Editing a minibinder against a Treponema GIY-YIG domain-containing protein

Target sequence: MKEKILTGIEREISILEDIQKDFLDSIKDKGTFDSLEKYKAVHESDCGIYIFYLSNTDFPYSEKEYNEIKKSKSVFLPRFNNQNLNIKMESKKCLYVGSSRKLLSRLAEHFTESHPKTYALHLSEWAKQIEQNITFQILEINKNDASDINNKMQKCEDILWDSLKPILGKQGKK

Starting binder, the first baseline: QSLIHRFTFSLLDDDNEMHTYYVEVKLTLENGKWTRSIKVYEKDDDGELIEIDLDEDGLSSASFRLRNRDDDDEEDEDQ

Predicted structure:
């Protein structure tokens, strides 16, 4: 019975170990708000997980203030996770975790002005004072390495969401 | 720095009864070393999660991943 339990979880453990390896390697693939063009030049896969960090500054709003901004804006802003507001890793906070089968387009939607009804961070609408402190990190997932790319992307996103404790966004929602 | 994976899965025992397990795998980086913690739970008759002891049955090399990663170094009550 215990061998069956370990065998049954072995695949799930390997996904976590793959993230661990790629997470360390992707430290080199960090970008800033203005450096999306550099990422475009070196990316190998359009599928993967993207992570936004806030470095060396605090989130500028309380939960109440953010929710008032969310109500007053005509753009779709993500959920605020107050329980994660003060969590830090290496002097930075995780702002958002997302996934896409079109990473470049999705990153552009988050960093640039996009249509108000596009579900994105809309940083120019509310985050002007922290924009220069926002960096990103990419975890590319090769379509050919997974028999079910959507399932693998969802698992990777959930793992990173649970691990990084983002201030904004909802786990498991696209 | 840590990576956390929580999931469920089900399997049949030797009597063909279905069991559902709740699993937490945590990888932690401490002092340049990655360690692994695996906790497995099953619900009791009252619906409470009871941790399953995986390290006492003399499991073969398949179980070494649990022992080598988290046996003696963790003050663990992993979430």
């Amino acid at each position: 019975m215990k061998e069956k339990i370990l065998t049954g979880i072995e695949r799930e453990i390997s996904i976590l170990e793959d993230i661990q390896k790629d997470f360390l390697d992707s430290i080199k693939d960090k970008g800033t708000f203005d450096s999306l063009e550099k990422y475009k030049a070196v990316h190998e896969s359009d599928c993967g997980i993207y992570i936004f960090y806030l470095s060396n500054t605090d989130f500028p709003y309380s939960e109440k203030e953010y929710n008032e901004i969310k109500k007053s804006k005509s753009v779709f802003l993500p959920r605020f996770n107050n329980q994660n507001l003060n969590i830090k890793m290496e002097s930075k906070k995780c702002l958002y975790v997302g996934s896409s089968r079109k990473l470049l387009s999705r990153l552009a939607e988050h960093f640039t002005e996009s249509h108000p009804k596009t579900y994105a961070l809309h940083l120019s609408e509310w985050a002007k004072q922290i924009e220069q402190n926002i960096t990103f990190q990419i975890l590319e997932i090769n379509k050919n390495d997974a028999s079910d790319i959507n399932n693998k992307m969802q698992k990777c996103e959930d793992i990173l969401w649970d691990s990084l404790k983002p201030i904004l966004g909802k786990q498991g929602k696209k | 720095q840590s990576l956390i994976h929580r999931f469920t899965f089900s399997l049949l025992d030797d009597d063909n009864e279905m069991h559902t397990y709740y699993v937490e795998v945590k990888l932690t980086l401490e002092n340049g070393k990655w360690t692994r913690s695996i906790k497995v739970y099953e619900k009791d008759d009252d619906g409470e999660l009871i941790e399953i002891d995986l390290d006492e049955d003399g499991l073969s090399s398949a179980s070494f991943r649990l022992r080598n990663r988290d046996d003696d170094d963790e003050e663990d009550e992993d979430q």

All structures and binding effects here are model predictions, and experiments might show something different.

1. What does L3→D/R36→Q/D53→F do, given that binder L3 rests on target L16, I19 and Q20, R36 grazes I13 and E17, and D53's backbone hydrogen-bonds to K2? Predicted affinity decreases sharply, and no reliable pose emerges. A charge against hydrophobic side chains may be costly, though any of the edits could be responsible.

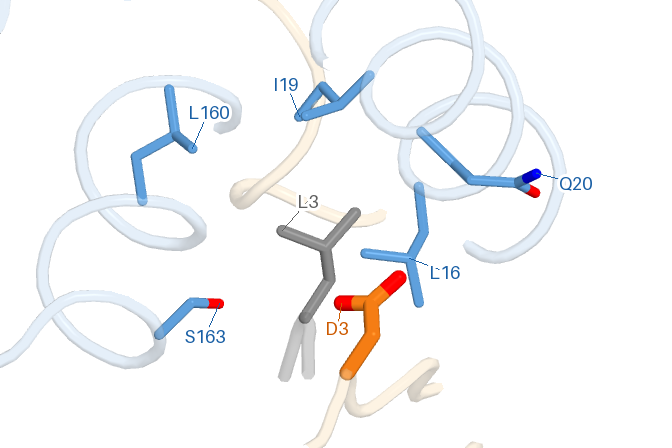
L3→D, overlaid on the baseline pose near target L16, I19 and Q20, with the old side chain gray, the new one orange and target residues blue. Here and below, any dashes link polar atoms that lie close in one sampled model; the discussion ignores those that don't recur across predictions.

2. Binder H5 hydrogen-bonds to target E12 and packs against E12, L16 and I159. How does H5→Q fare? It scores far below the baseline, with its placement uncertain. Glutamine can also hydrogen-bond, so histidine's flat ring and particular geometry probably matter.

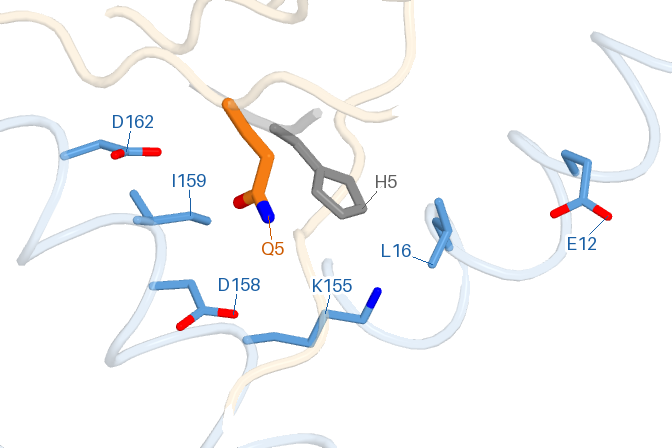
H5→Q beside target E12, L16 and I159.

3. What follows from F7→N/Y21→R/D53→P, where binder F7 lies against target I9 and E12, Y21 against I5, and D53's backbone bonds to K2? Predicted affinity decreases steeply, leaving no dependable pose. Polar replacements plausibly suit the target's isoleucines poorly, but proline may also disturb the binder's loop.

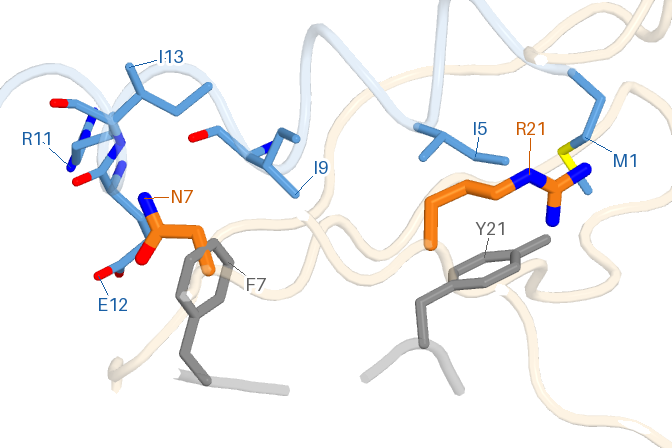
F7→N/Y21→R, overlaid on the baseline pose near target I5, I9 and E12.

4. Binder H19, on the second strand, only brushes target M1. Does H19→Y matter? The variant scores below the baseline and cannot be placed with confidence. So slight an original contact does not explain the loss.

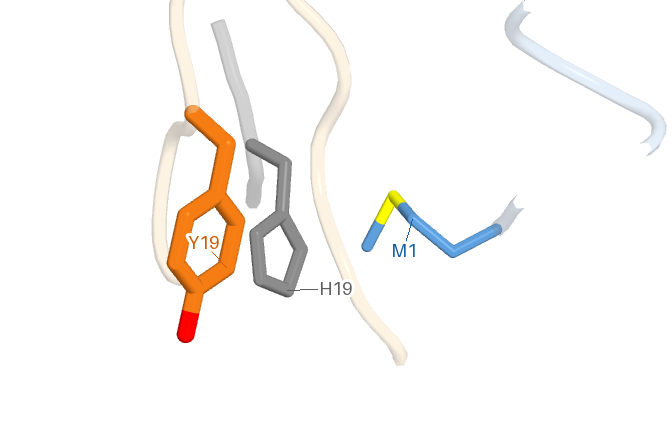
H19→Y beside target M1.

5. How does S2→N/D14→Q/V40→H compare, when binder S2 skims target S163, D14 forms a salt bridge with K4, and V40 touches I5? Predicted affinity decreases, and the pose is unresolved. Removing the charge pair or crowding I5 with a polar ring could each contribute.

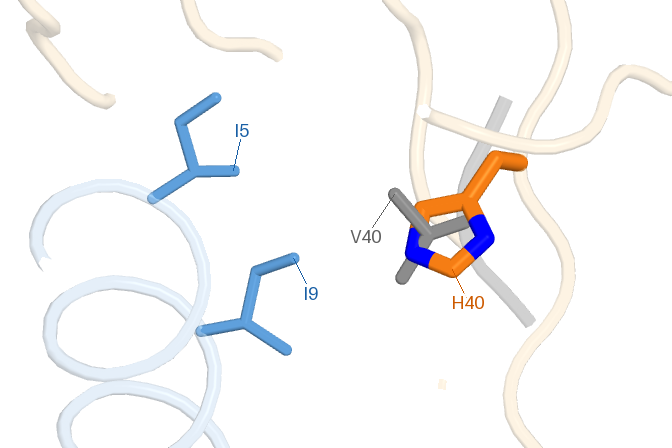
V40→H near target I5 and I9.

6. Binder R6 pairs with target D162 but sits near the like-charged K165, R36 grazes I13 and E17, and D57 pairs with K2. What comes of R6→K/R36→L/D57→Q? This trial scores below the baseline, without a trustworthy pose. Lysine may imitate arginine imperfectly, and the other edits remove charges, but their effects cannot be separated.

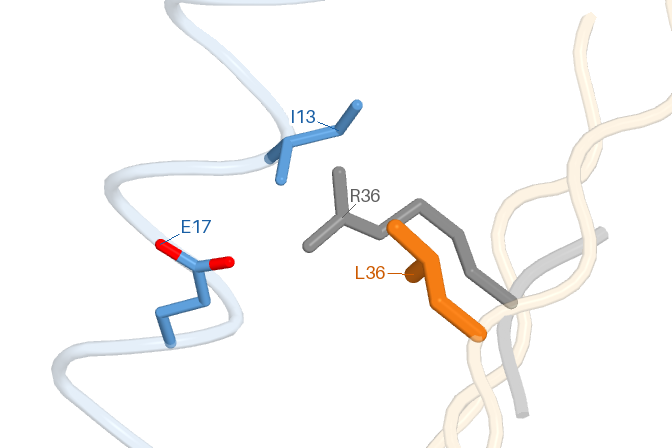
R36→L near target I13 and E17.

7. What about D57→P alone, replacing the binder helix residue that forms a salt bridge with target K2? Predicted affinity is essentially unchanged, and the baseline stays. The binder shifts, and proline makes no lasting target contact, suggesting that this bridge is dispensable.

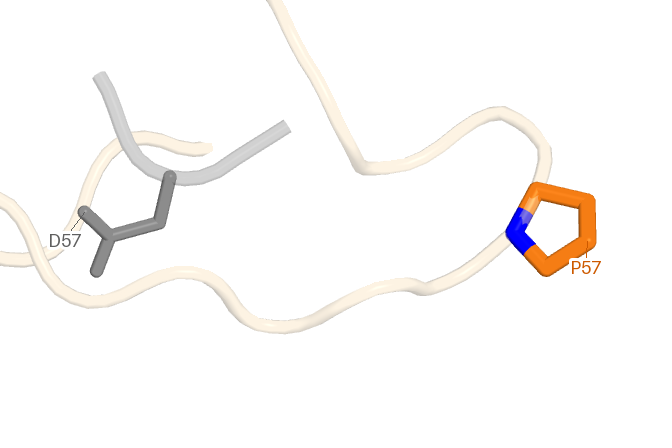
D57→P, with the old binder overlaid on the new pose and no target residue close enough to draw.

8. Along the binder's first strand, H5 meets target E12, L16 and I159, F9 covers I5, G8 and I9, and L11 touches M1, K4 and I5. Where does H5→F/F9→G/L11→I land? Far below the baseline, with no convincing pose. Phenylalanine cannot supply histidine's hydrogen bond, while glycine removes packing and tends to destabilize strands; either could hurt.

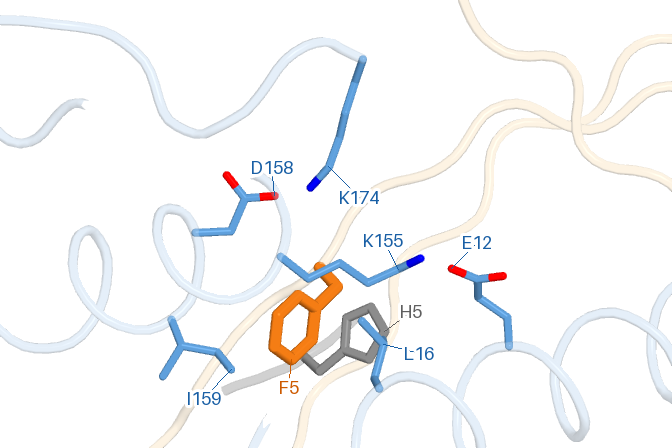
H5→F beside target E12, L16 and I159.

9. Does D57→E, lengthening the binder's acidic partner for target K2, change anything? It scores about level with the baseline and is not kept. Glutamate holds no stable contact, while binder L3 gains one with target L24 and binder R69 with target K21. Again the K2 bridge appears optional.

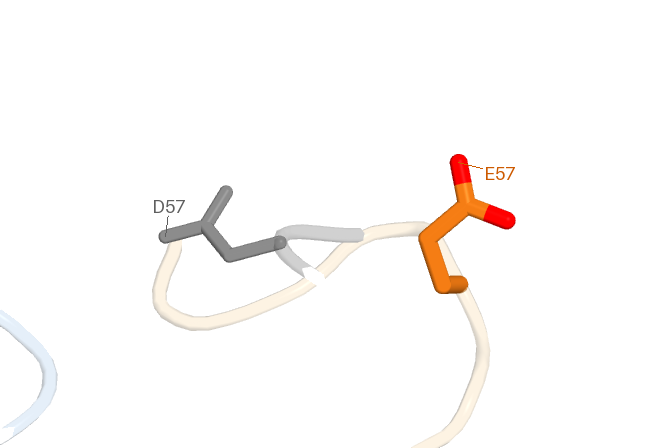
D57→E, with the old binder overlaid on the new pose and no target residue within drawing range.

10. Binder F9 covers target I5, G8 and I9, V23 touches I9, and R36 lightly meets I13 and E17. What is the effect of F9→G/V23→L/R36→E? Predicted affinity decreases greatly, and no pose is credible. Glycine may leave a hydrophobic patch bare and glutamate may repel E17, though neither edit is tested alone.

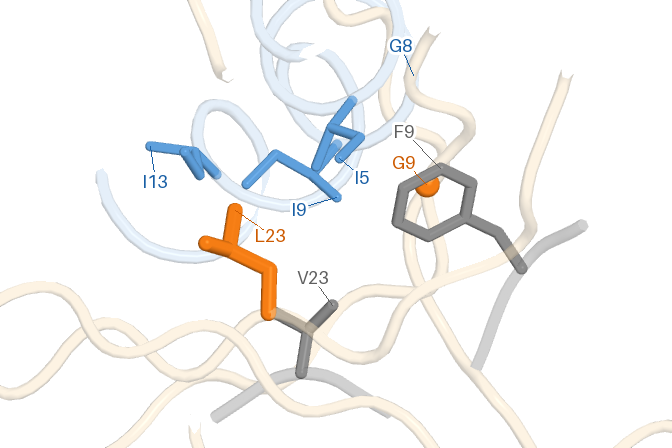
F9→G/V23→L, overlaid on the baseline pose near target I5, G8, I9 and I13.

11. How does L3→M/H5→Y/Y21→M perform, with binder L3 on target L16, I19 and Q20, H5 on E12, L16 and I159, and Y21 on I5? It scores far below the baseline, and its position is doubtful. Every trial replacing H5 has fared badly, hinting at a close fit there, although the methionines may share the blame.

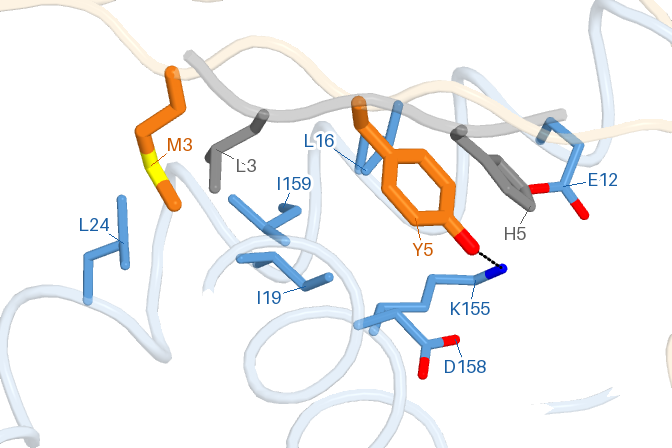
H5→Y/L3→M near target E12, L16, I19 and I159.

12. Binder Y21 packs against target I5. What happens with Y21→F, which removes only its hydroxyl? Predicted affinity increases, and this becomes the baseline. The ring keeps its I5 contact, the pose shifts, and binder F64 reaches target E10. A wholly nonpolar ring probably suits this hydrophobic spot better.

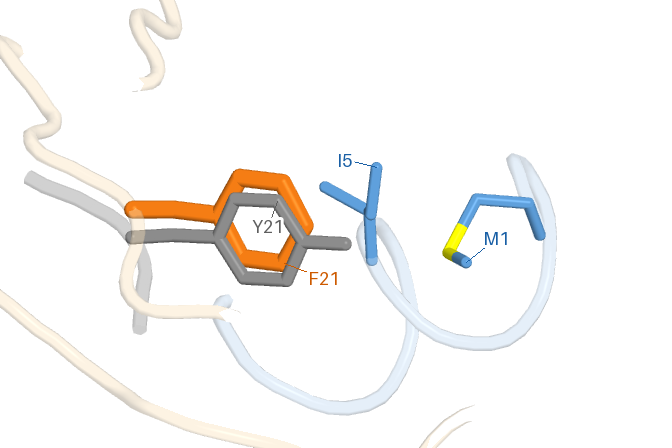
Y21→F beside target M1 and I5.

13. Binder F9 covers target I5, G8 and I9, L11 touches M1, K4 and I5, and D57 now has no stable partner. What does F9→L/L11→A/D57→E bring? The variant scores far above the baseline and replaces it. L9 keeps the phenylalanine's partners, A11 touches just I5, and E57 stays free. In the shifted pose, binder R36 packs on target I13, while the binder's D14, V40 and D53 lose their respective contacts with target K4, I5 and K2. Since D57→E was neutral earlier, the smaller strand residues may be letting the binder settle better, though neither is isolated.

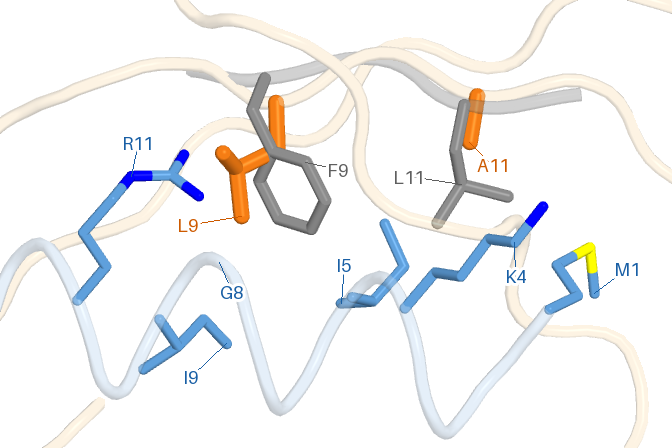
F9→L/L11→A near target M1, K4, I5, G8 and I9.

14. Binder L12, on the first strand, scarcely reaches target M1. Does L12→I make a difference? Predicted affinity holds about steady, so the baseline stands. The pose moves, but isoleucine is just as marginal a contact, consistent with a peripheral position.

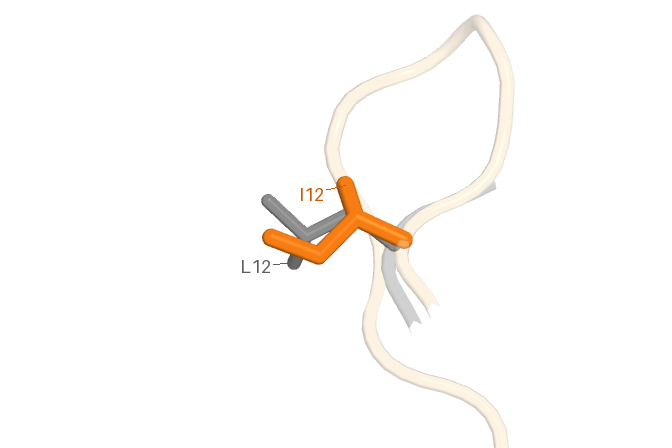
L12→I, with no target residue near enough to show.

15. What results from L12→I/L27→H/A62→M, where binder L12 skims target M1, L27 rests on L16 and Q20, and the helix residue A62 has no steady contact? Predicted affinity increases, and all three edits enter the baseline. I12 remains marginal, H27 keeps L16 and hydrogen-bonds to Q20, and M62 spreads across target L6, I9, E10 and I13. As the pose shifts, binder F21 gains target M1 and binder L59 gains target L6, while binder I38 leaves target I13. With L12→I neutral alone, the new hydrogen bond, the methionine's packing or both likely account for the gain.

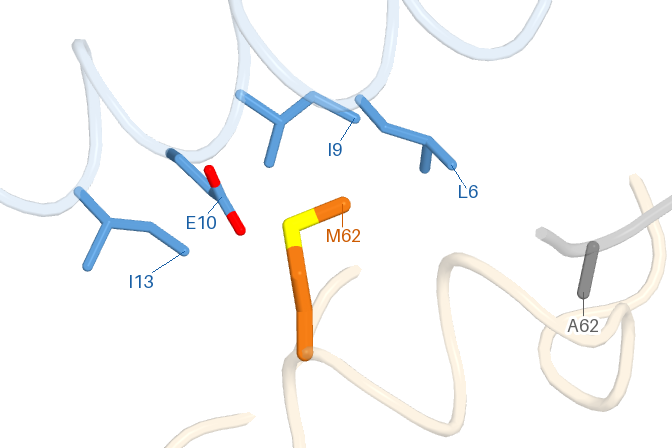
A62→M beside target L6, I9, E10 and I13, with the old binder overlaid on the new pose.

16. Binder R36, on the third strand, now lies along target I13 and forms a salt bridge with E17. How does R36→H fare? It scores far below the baseline, with no secure pose. Histidine is shorter and mostly uncharged, so it probably cannot provide both the packing and the charge pair.

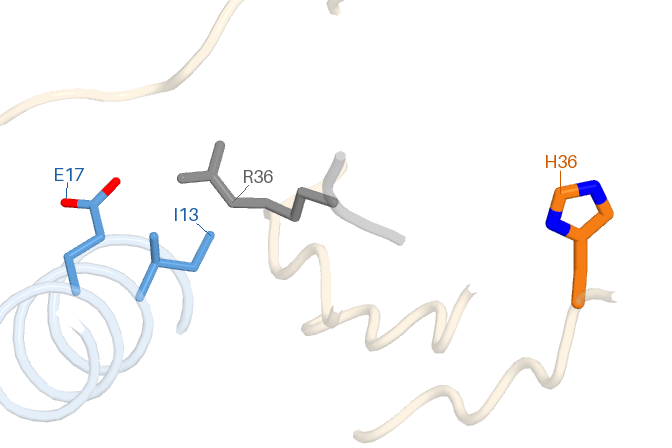
R36→H, overlaid on the baseline pose near target I13 and E17.

The best design overall comes from trial 15. It has a confidently modelled interface and scores far above the start, carrying F9→L/L11→A/L12→I/Y21→F/L27→H/D57→E/A62→M.

Final sequence: QSLIHRFTLSAIDDDNEMHTFYVEVKHTLENGKWTRSIKVYEKDDDGELIEIDLDEEGLSSMSFRLRNRDDDDEEDEDQ

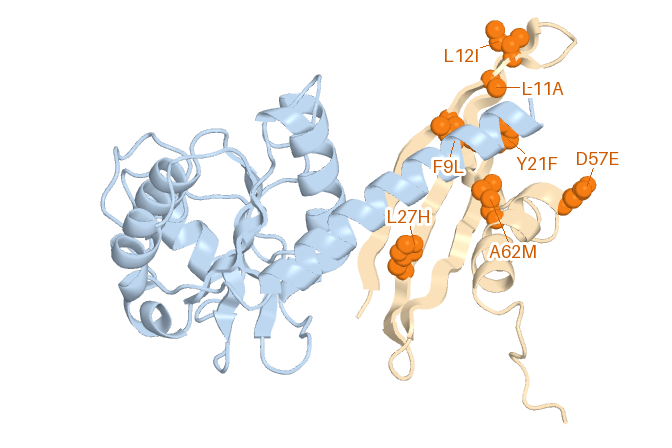
The whole final complex, with the target pale blue, the binder pale orange and side chains that differ from the start as orange spheres.

The predictions favor nonpolar coverage of the target's helical face at I5, L6, I9, I13 and L16. On the binder, that means phenylalanines at 7 and 21, valines at 23 and 25, leucine at 9 with a small alanine at 11, and L59 and M62 from the helix. Binder L3 and W34 extend the packing to target Q20.

Around that face, the predictions favor matched polar partners. Binder H5 bonds to target E12, and binder H27 to target Q20. Binder arginines 6, 36 and 65 pair with target D162, E17 and E10 respectively, and binder I4's backbone bonds to target S163. Binder positions 12 and 57 tolerate the edits tried singly, and salt bridges to target K2 and K4 appear unnecessary.

The single edits argue against replacing binder H5 with glutamine, H19 with tyrosine or R36 with histidine. Less certainly, because they come with other edits, glycine at 9 and polar or charged residues at 3, 7 and 21 are also best avoided.